How does a protein grip a surface made of loops and short helical turns, where nonpolar side chains lie among charged and polar ones? It has to cover the former without stranding the latter away from water or a hydrogen-bonding partner. That is the problem posed by our target, an EfeO-type cupredoxin-like domain-containing protein from the Terrabacteria group, and the binder is a nanobody. All structures and outcomes here are computed rather than measured, each effect coming from a comparison of predicted interfaces.

Target sequence: MTVTEHEWAIQLPSEIPSGAVTFSVKNDGAVEHNFVIQETEQRLDGIQPGQTKTLQATLQPGTYNIVCDIPGHSEAGMKATVTVK

Starting nanobody: EVQLVESGGGLVQAGGSLRLSCAASGSTFDYLIIGWYRQAPGKQRVVVASIFNGGITDYSNSVKGRFTISRDNAKNTVYLQMNSLKPEDTAVYYCWLLSPAKEQYWGQGTQVTVSS

Predicted structure:
Amino acid sequence: MTVTEHEWAIQLPSEIPSGAVTFSVKNDGAVEHNFVIQETEQRLDGIQPGQTKTLQATLQPGTYNIVCDIPGHSEAGMKATVTVK
Amino acid sequence: EVQLVESGGGLVQAGGSLRLSCAASGSTFDYLIIGWYRQAPGKQRVVVASIFNGGITDYSNSVKGRFTISRDNAKNTVYLQMNSLKPEDTAVYYCWLLSPAKEQYWGQGTQVTVSS
């Protein structure tokens, strides 16, 4: 599962299958970002420009809110909603 | 609508300093983000430094510790103090503003050239 981040967006598919998911999060921007699944509190921190980090998660069907929670970033647009089916 | 006018660019030797200014005017000077982007020859325009609503600042990794963004509220002006300049800092620098209505505004750009 590929996720890209840059100033000021998180891009990932709007729908993904339930169960085991590996998120491959690439920072295509110029500043540090993170990746937070608010409902499960799972996170990747310290994703530097050009870096890719991975997060393995098991997700039940539902709606999940993804943010970069570095101060100011989610307000600027670093947020997305994903539906898990 | 917002108008942004940059100034302060020029030619400087490596290790030198420049201070860029961005004067903002118009019917709305509220912002979610105001800051600086740069575009080096043959490269994409990328963020350099930002001030978020509430005063928090953020810097690209390549300029942390060398550049400082600041705001003069009385003059509606944003500055970029650029110290310890390197040839890779050579670019056109753009002032950029994201309004609360999510509208983007760009200045015309100012050239910064750092010679080795």
């Amino acid at each position: 599962m590929t996720v890209t981040e840059h100033e000021w967006a998180i891009q990932l598919p709007s729908e993904i299958p339930s169960g085991a998911v590996t998120f491959s999060v690439k920072n295509d921007g110029a500043v540090e970002h993170n990746f937070v699944i608010q409902e499960t509190e799972q996170r990747l921190d310290g994703i530097q420009p050009g870096q890719t980090k991975t997060l393995q998660a098991t997700l039940q069907p539902g709606t999940y809110n993804i943010v970069c929670d570095i101060p100011g970033h989610s307000e600027a647009g670093m947020k997305a909603t994903v539906t898990v089916k | 609508e917002v108008q942004l006018v940059e100034s302060g660019g020029g030619l400087v030797q490596a290790g030198g300093s420049l201070r860029l200014s961005c004067a903002a005017s118009g019917s709305t000077f509220d912002y979610l983000i105001i800051g600086w982007y740069r575009q080096a020859p043959g490269k994409q325009r990328v963020v350099v430094a930002s001030i978020f609503n509430g005063g928090i600042t953020d810097y690209s990794n390549s300029v942390k510790g060398r550049f400082t963004i600041s705001r003069d509220n009385a003059k509606n002006t944003v500055y970029l103090q650029m110290n310890s300049l390197k040839p890779e800092d050579t670019a056109v620098y753009y002032c950029w503003l994201l309004s609360p209505a999510k509208e983007q505004y760009w200045g015309q750009g100012t050239q910064v050239t750092v010679s080795s």

Residues are numbered sequentially along each chain, not by an antibody scheme. The site includes the target's loop residues Glu7, Trp8, Ala30, Val31, Pro71 and Gly72, and its helical His73, Glu75 and Ala76. Every mutation is in the binder, and each variant is made from and compared with the parent sequence, meaning the best design so far.

Q: True or false: F52Y would boost the binder's predicted affinity for the target.

A: False; predicted affinity drops sharply. Phe52, in the binder's CDR2 loop, rests against target Trp8, Gly72 and His73. Tyrosine adds only a hydroxyl, yet no reliable binding pose emerges. Perhaps that polar tip finds no partner here.

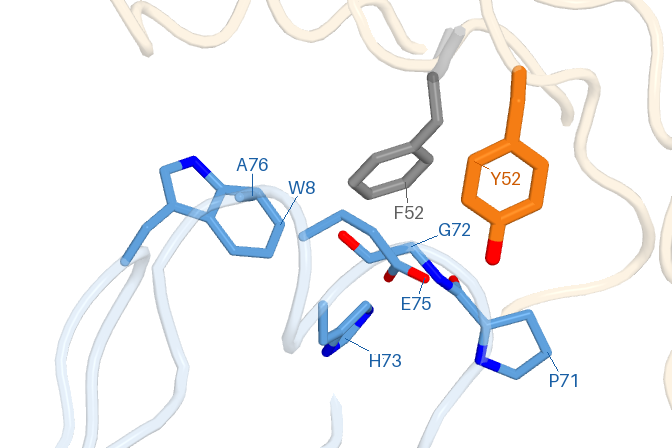
F52Y beside target Trp8, Gly72 and His73, with the old side chain in gray, the new one in orange and target residues in blue. Throughout, dashed lines are the polar contacts of just the one model drawn; only those that persist from model to model count as bonds in the text.

Q: Is the F52N variant expected to keep, gain or lose binding?

A: It is likely to lose a great deal, and its placement is uncertain. Asparagine is small and polar, so it probably cannot replace the broad face that the binder's Phe52 offers to target Trp8 and His73.

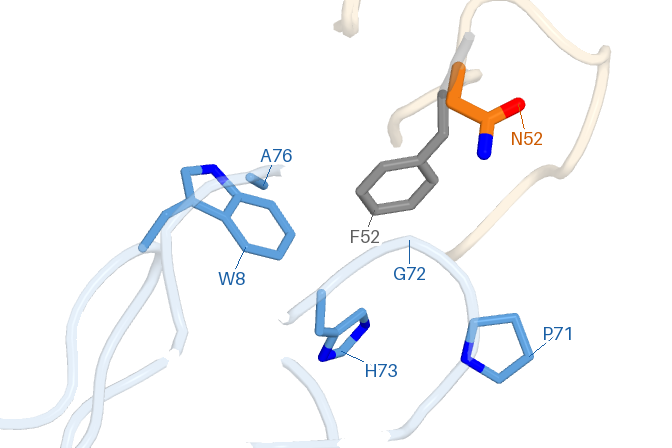
F52N laid onto the parent's pose, near target Trp8, Gly72 and His73.

Q: Is S50D+F52N+L98G likely to be harmful to binding?

A: Yes, likely very harmful, with no dependable pose. In the parent, binder Ser50 grazes target Trp8, and Leu98 in CDR3 grazes target Ala76. F52N is already damaging alone, so we learn little about the other two mutations.

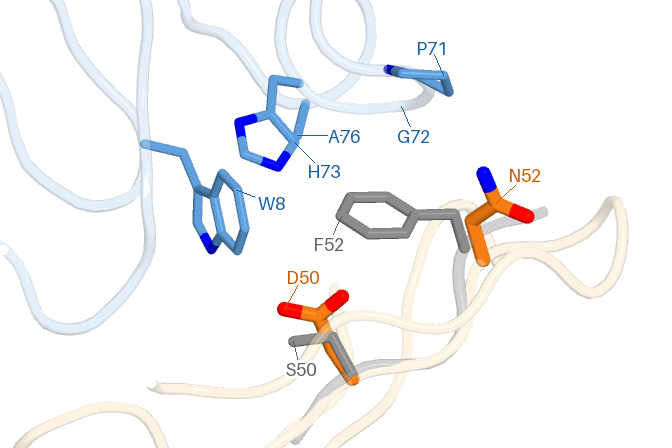
F52N and S50D laid onto the parent's pose, near target Trp8 and His73.

Q: Is the interaction likely to be reinforced by L32F+D58N?

A: No, likely badly undermined, and the model cannot settle on an arrangement. Binder Leu32, in CDR1, only brushes target Glu75, while Asp58, in CDR2, hydrogen-bonds to target His73. Removing the aspartate's charge may weaken that bond, but the bulkier Phe32 could also be responsible.

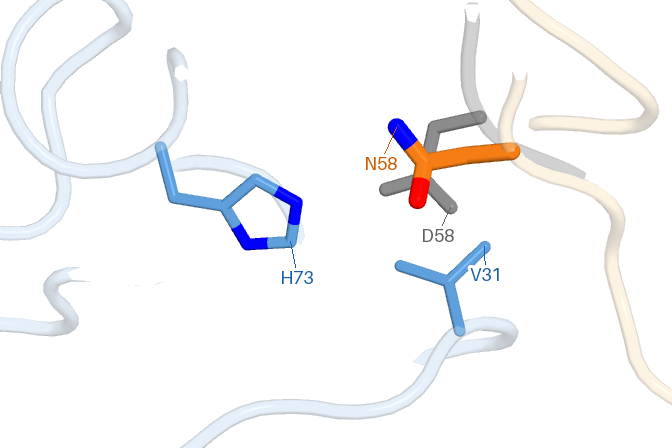
D58N with target Val31 and His73.

Q: What does D58Y+Y59D+L98Y do to predicted affinity?

A: It greatly reduces it, leaving no trustworthy pose. The binder gives up the Asp58 carboxylate that meets target His73, puts a charge at position 59, which lightly touches target Val31, and enlarges residue 98 near target Ala76. Any of these could contribute.

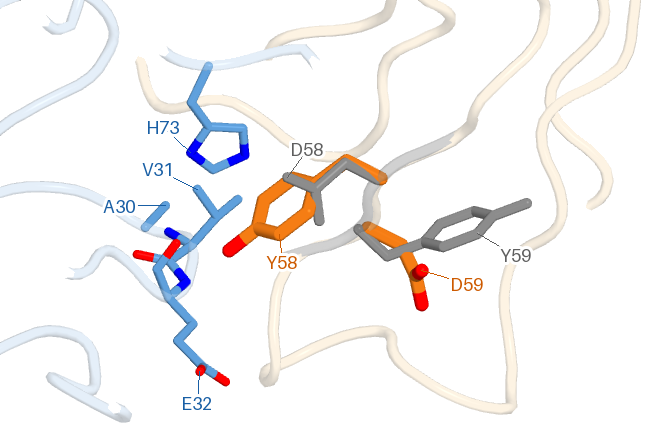
D58Y and Y59D laid onto the parent's pose, near target Ala30, Val31 and His73.

Q: Does I33L+F52V+W96G retain, exceed or fall short of the parent's predicted binding?

A: It falls far short, without a convincing pose. Binder Ile33 in CDR1, Phe52 in CDR2 and Trp96 in CDR3 all lie against target Trp8. Removing two aromatic side chains and reshaping their companion plausibly dismantles the cradle around that ring.

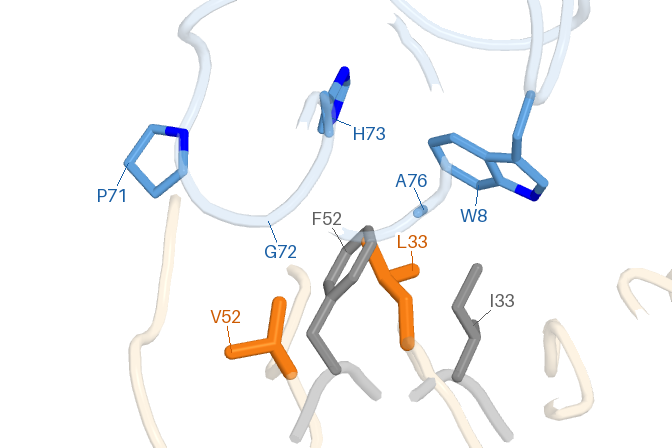
F52V and I33L with target Trp8, His73 and Ala76.

Q: True or false: S50V would raise predicted affinity.

A: True, predicted affinity goes up. Binder Ser50 hardly reaches target Trp8, whereas Val50 sits against it. Swapping a hydroxyl for a compact, branched hydrocarbon probably covers the ring better. S50V joins the parent sequence.

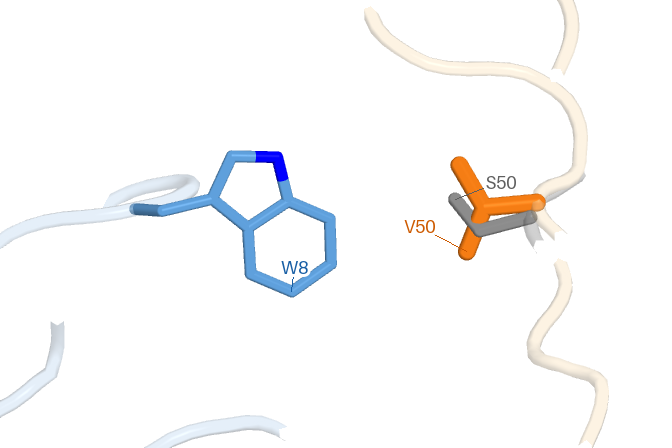
S50V beside target Trp8.

Q: Should we expect Y59F+K102R to keep, gain or lose binding?

A: It is likely to gain. Binder Lys102, in CDR3, only skims target Glu75, but Arg102 hydrogen-bonds to the backbone of target Ala76, a job suited to its long reach and guanidinium donors. Binder residue 59 stays marginal near target Val31. Elsewhere, binder Phe52 picks up target Ala76, and binder Asp58 slips off target Val31. The new bond is an appealing explanation, though neither mutation is tested alone. Both are carried forward.

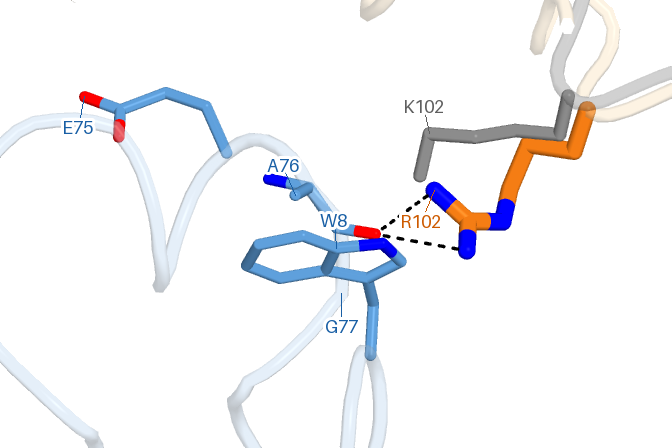
K102R with target Glu75, Ala76 and Gly77.

Q: Is V50A+L98G likely to harm binding?

A: Yes, likely severely. Binder Ala50 still meets target Trp8, but has less surface to offer, and Gly98 loses the faint touch of Leu98 on target Ala76. Such modest contact changes do not fully explain the drop; glycine may also loosen CDR3.

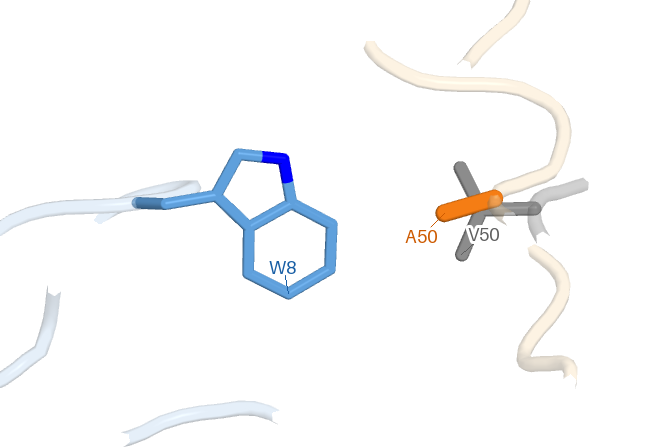
V50A beside target Trp8.

Q: Is I33F likely to reinforce the interaction?

A: No, it is likely to undermine it. Binder Phe33 keeps the isoleucine's contacts with target Trp8 and Ala76 and adds Gly72. However, binder Phe52 leaves Trp8 and Ala76 for target Pro71, and binder Arg102 comes near the like-charged target Lys79. Although binder Leu98 settles onto Ala76, the new ring seems to displace more than it contributes in this setting.

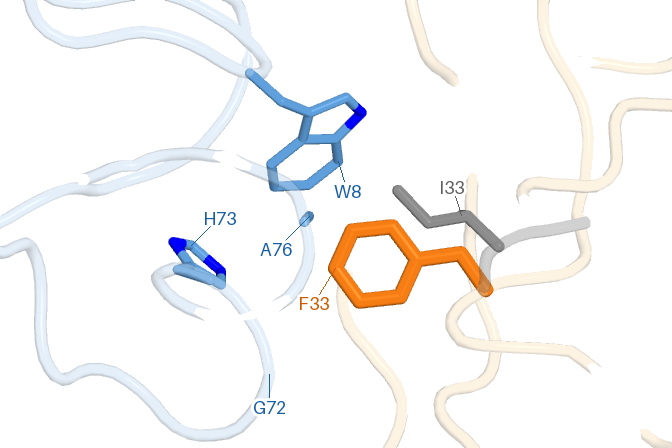
I33F with target Trp8, Gly72 and Ala76.

Q: What is V50F+D58Y predicted to do to affinity?

A: It reduces it steeply, and no pose is reliable. Large rings replace binder Val50, against target Trp8, and Asp58, bonded to target His73. Crowding and loss of the carboxylate are both plausible causes.

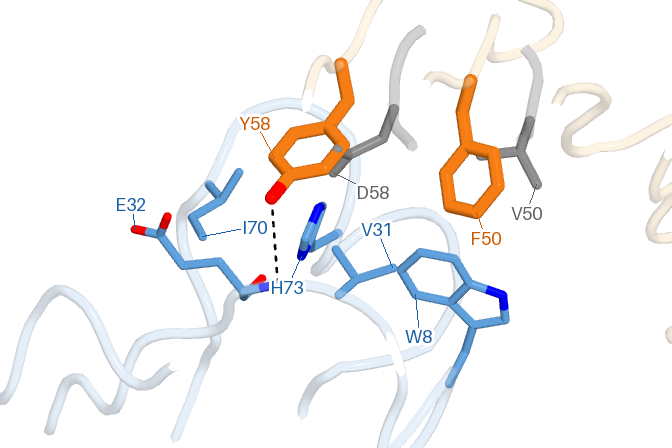
D58Y and V50F with target Trp8, Val31 and His73.

Q: Is L32A+V50Q+R102G expected to match, exceed or fall short of the parent's binding?

A: It is expected to fall far short, with its position on the target unresolved. The binder trims Leu32 near target Glu75, puts a polar amide where Val50 meets target Trp8, and loses the arginine that bonds to target Ala76. Their separate costs are unknown.

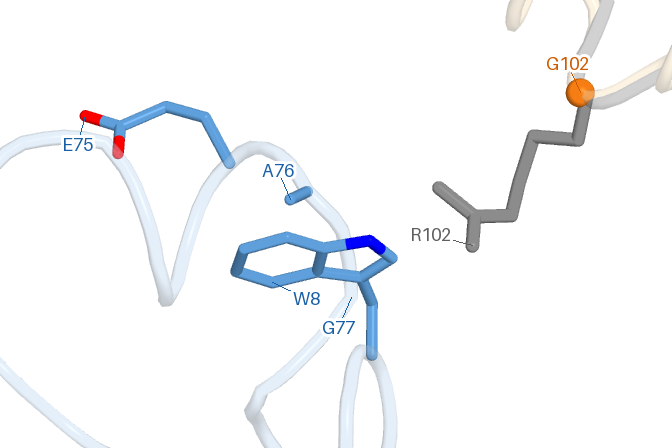
R102G laid onto the parent's pose, near target Glu75, Ala76 and Gly77.

Q: True or false: F52V+I56L would strengthen predicted binding.

A: False; it weakens greatly, and no credible pose appears. Valine is probably too short to span target Trp8, Gly72, His73 and Ala76 as binder Phe52 does. I56L also alters the CDR2 side chain resting on target Pro71.

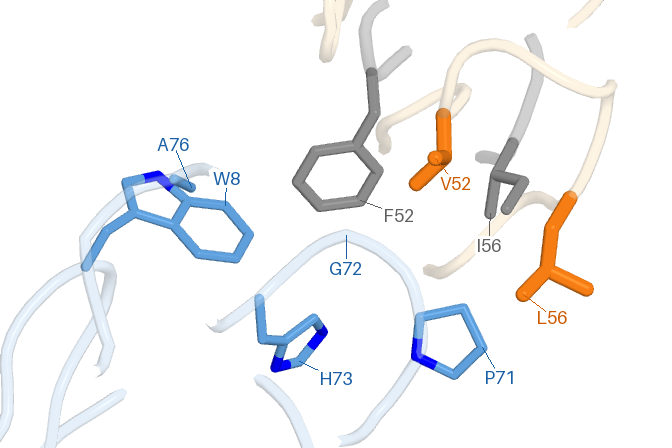
F52V and I56L with target Trp8, Pro71 and His73.

Q: Is F52L+R102G likely to keep, gain or lose binding?

A: It is likely to lose heavily. Binder Leu52 holds on to target Trp8 and Gly72 but misses His73 and Ala76, while Gly102 makes no lasting contact. Both mutations withdraw from the target's helical stretch, which may explain the result.

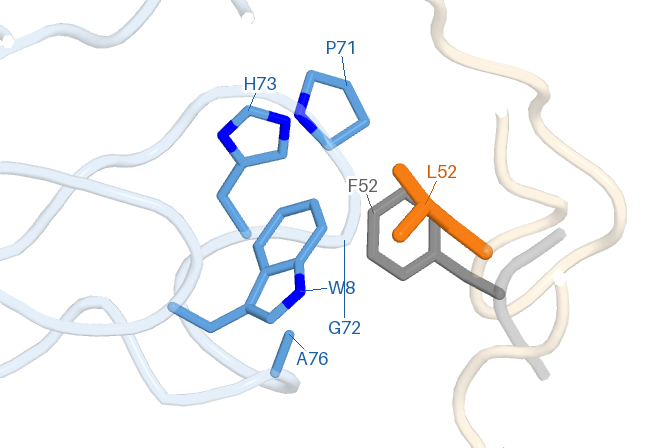
F52L with target Trp8, Gly72 and His73.

Q: Is F52V+I56W+D58Q likely to be harmful?

A: Yes, likely very harmful, despite some new contacts. Binder Trp56 covers target Ile70 and Pro71, and Gln58 bonds to target His73 and the Glu32 backbone. But binder Val52 reaches only target Pro71 and Gly72. The binder's Ile33 and Arg102 both lose their holds on target Ala76, and its Asn61 loses a bond to target Gln48. Gains at one edge apparently cannot repay these losses.

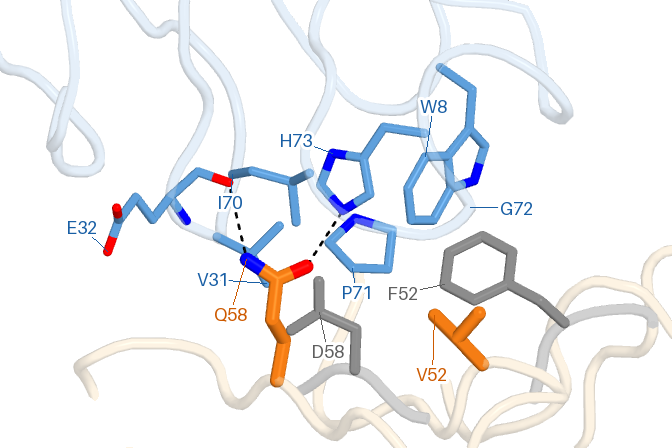
F52V and D58Q with target Trp8, Glu32, Pro71, Gly72 and His73.

Q: Is the interaction likely to be reinforced by I33F+F52W+F59V?

A: Yes, likely reinforced. Binder Phe33 now spans target Trp8, Gly72, His73 and Ala76, the patch Phe52 covers in the parent, while Trp52 lies on target Pro71 and Gly72. Binder Val59 remains peripheral. Binder Leu32 also closes onto target Glu75 and Ala76, and binder Asp58 regains target Val31. Since I33F alone is unfavorable, it appears to need its companions, perhaps because tryptophan suits the position toward Pro71. All three mutations enter the parent sequence.

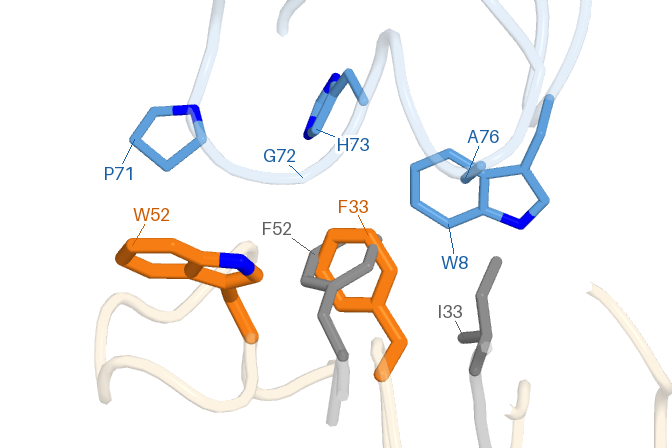
I33F and F52W with target Trp8, Pro71, Gly72, His73 and Ala76.

Q: What does T28D do to predicted affinity?

A: It leaves it about the same. Neither threonine nor aspartate at this CDR1 position makes sustained contact with the target, so the added charge probably faces solvent. The parent keeps Thr28.

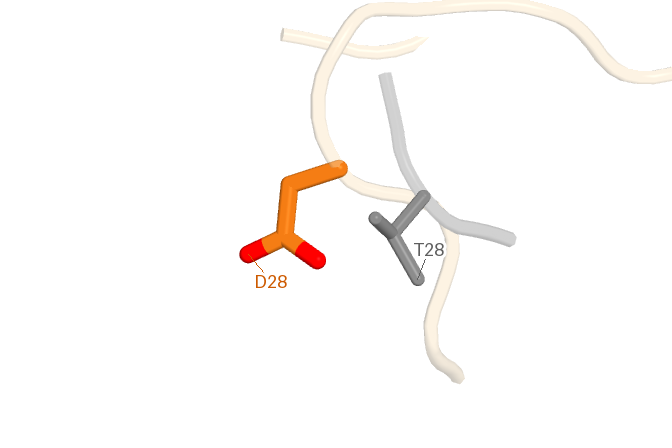
T28D, with no target residue close enough to be drawn.

The best design overall carries I33F+S50V+F52W+Y59V+K102R. It is predicted to bind far better than the starting nanobody, and its interface is modelled with confidence.

Final sequence: EVQLVESGGGLVQAGGSLRLSCAASGSTFDYLFIGWYRQAPGKQRVVVAVIWNGGITDVSNSVKGRFTISRDNAKNTVYLQMNSLKPEDTAVYYCWLLSPAREQYWGQGTQVTVSS

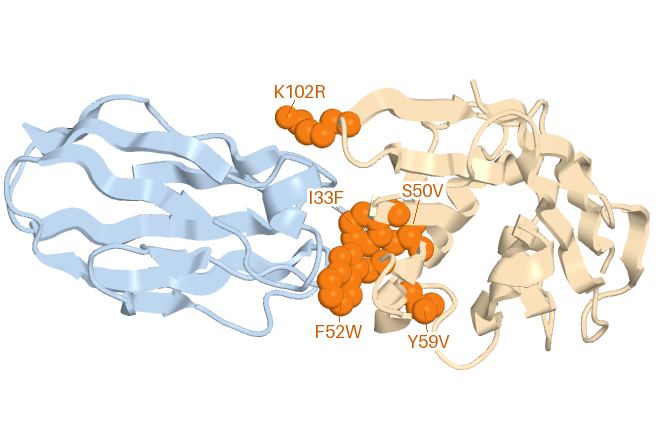
The final complex, with the target in pale blue, the binder in pale orange and side chains that differ from the start as orange spheres.

For this target, the predictions favor a nonpolar cradle around Trp8, formed by a compact valine at binder position 50 and aromatic rings at 33 and 96, with a hydrogen bond from framework Tyr37. They favor Phe33 in company with Trp52, the first covering the target's helical stretch and the second joining binder Ile56 on target Pro71. Binder Leu32 and Leu98 add nonpolar cover over target Ala76.

Around this core, the favored design keeps binder Asp58 bonded to target His73, binder Arg102 to the backbone of target Ala76, and framework Asn61 to target Ala30 and Gln48, while framework Val47 leans on target Glu7. Binder positions 28 and 59 contribute little direct contact.

The predictions disfavor tyrosine or asparagine at binder position 52, and Phe33 alongside Phe52. With less certainty, because these come only in combinations, they also disfavor aliphatic residues at 52, replacing Val50 or Asp58, and glycine at 96, 98 or 102.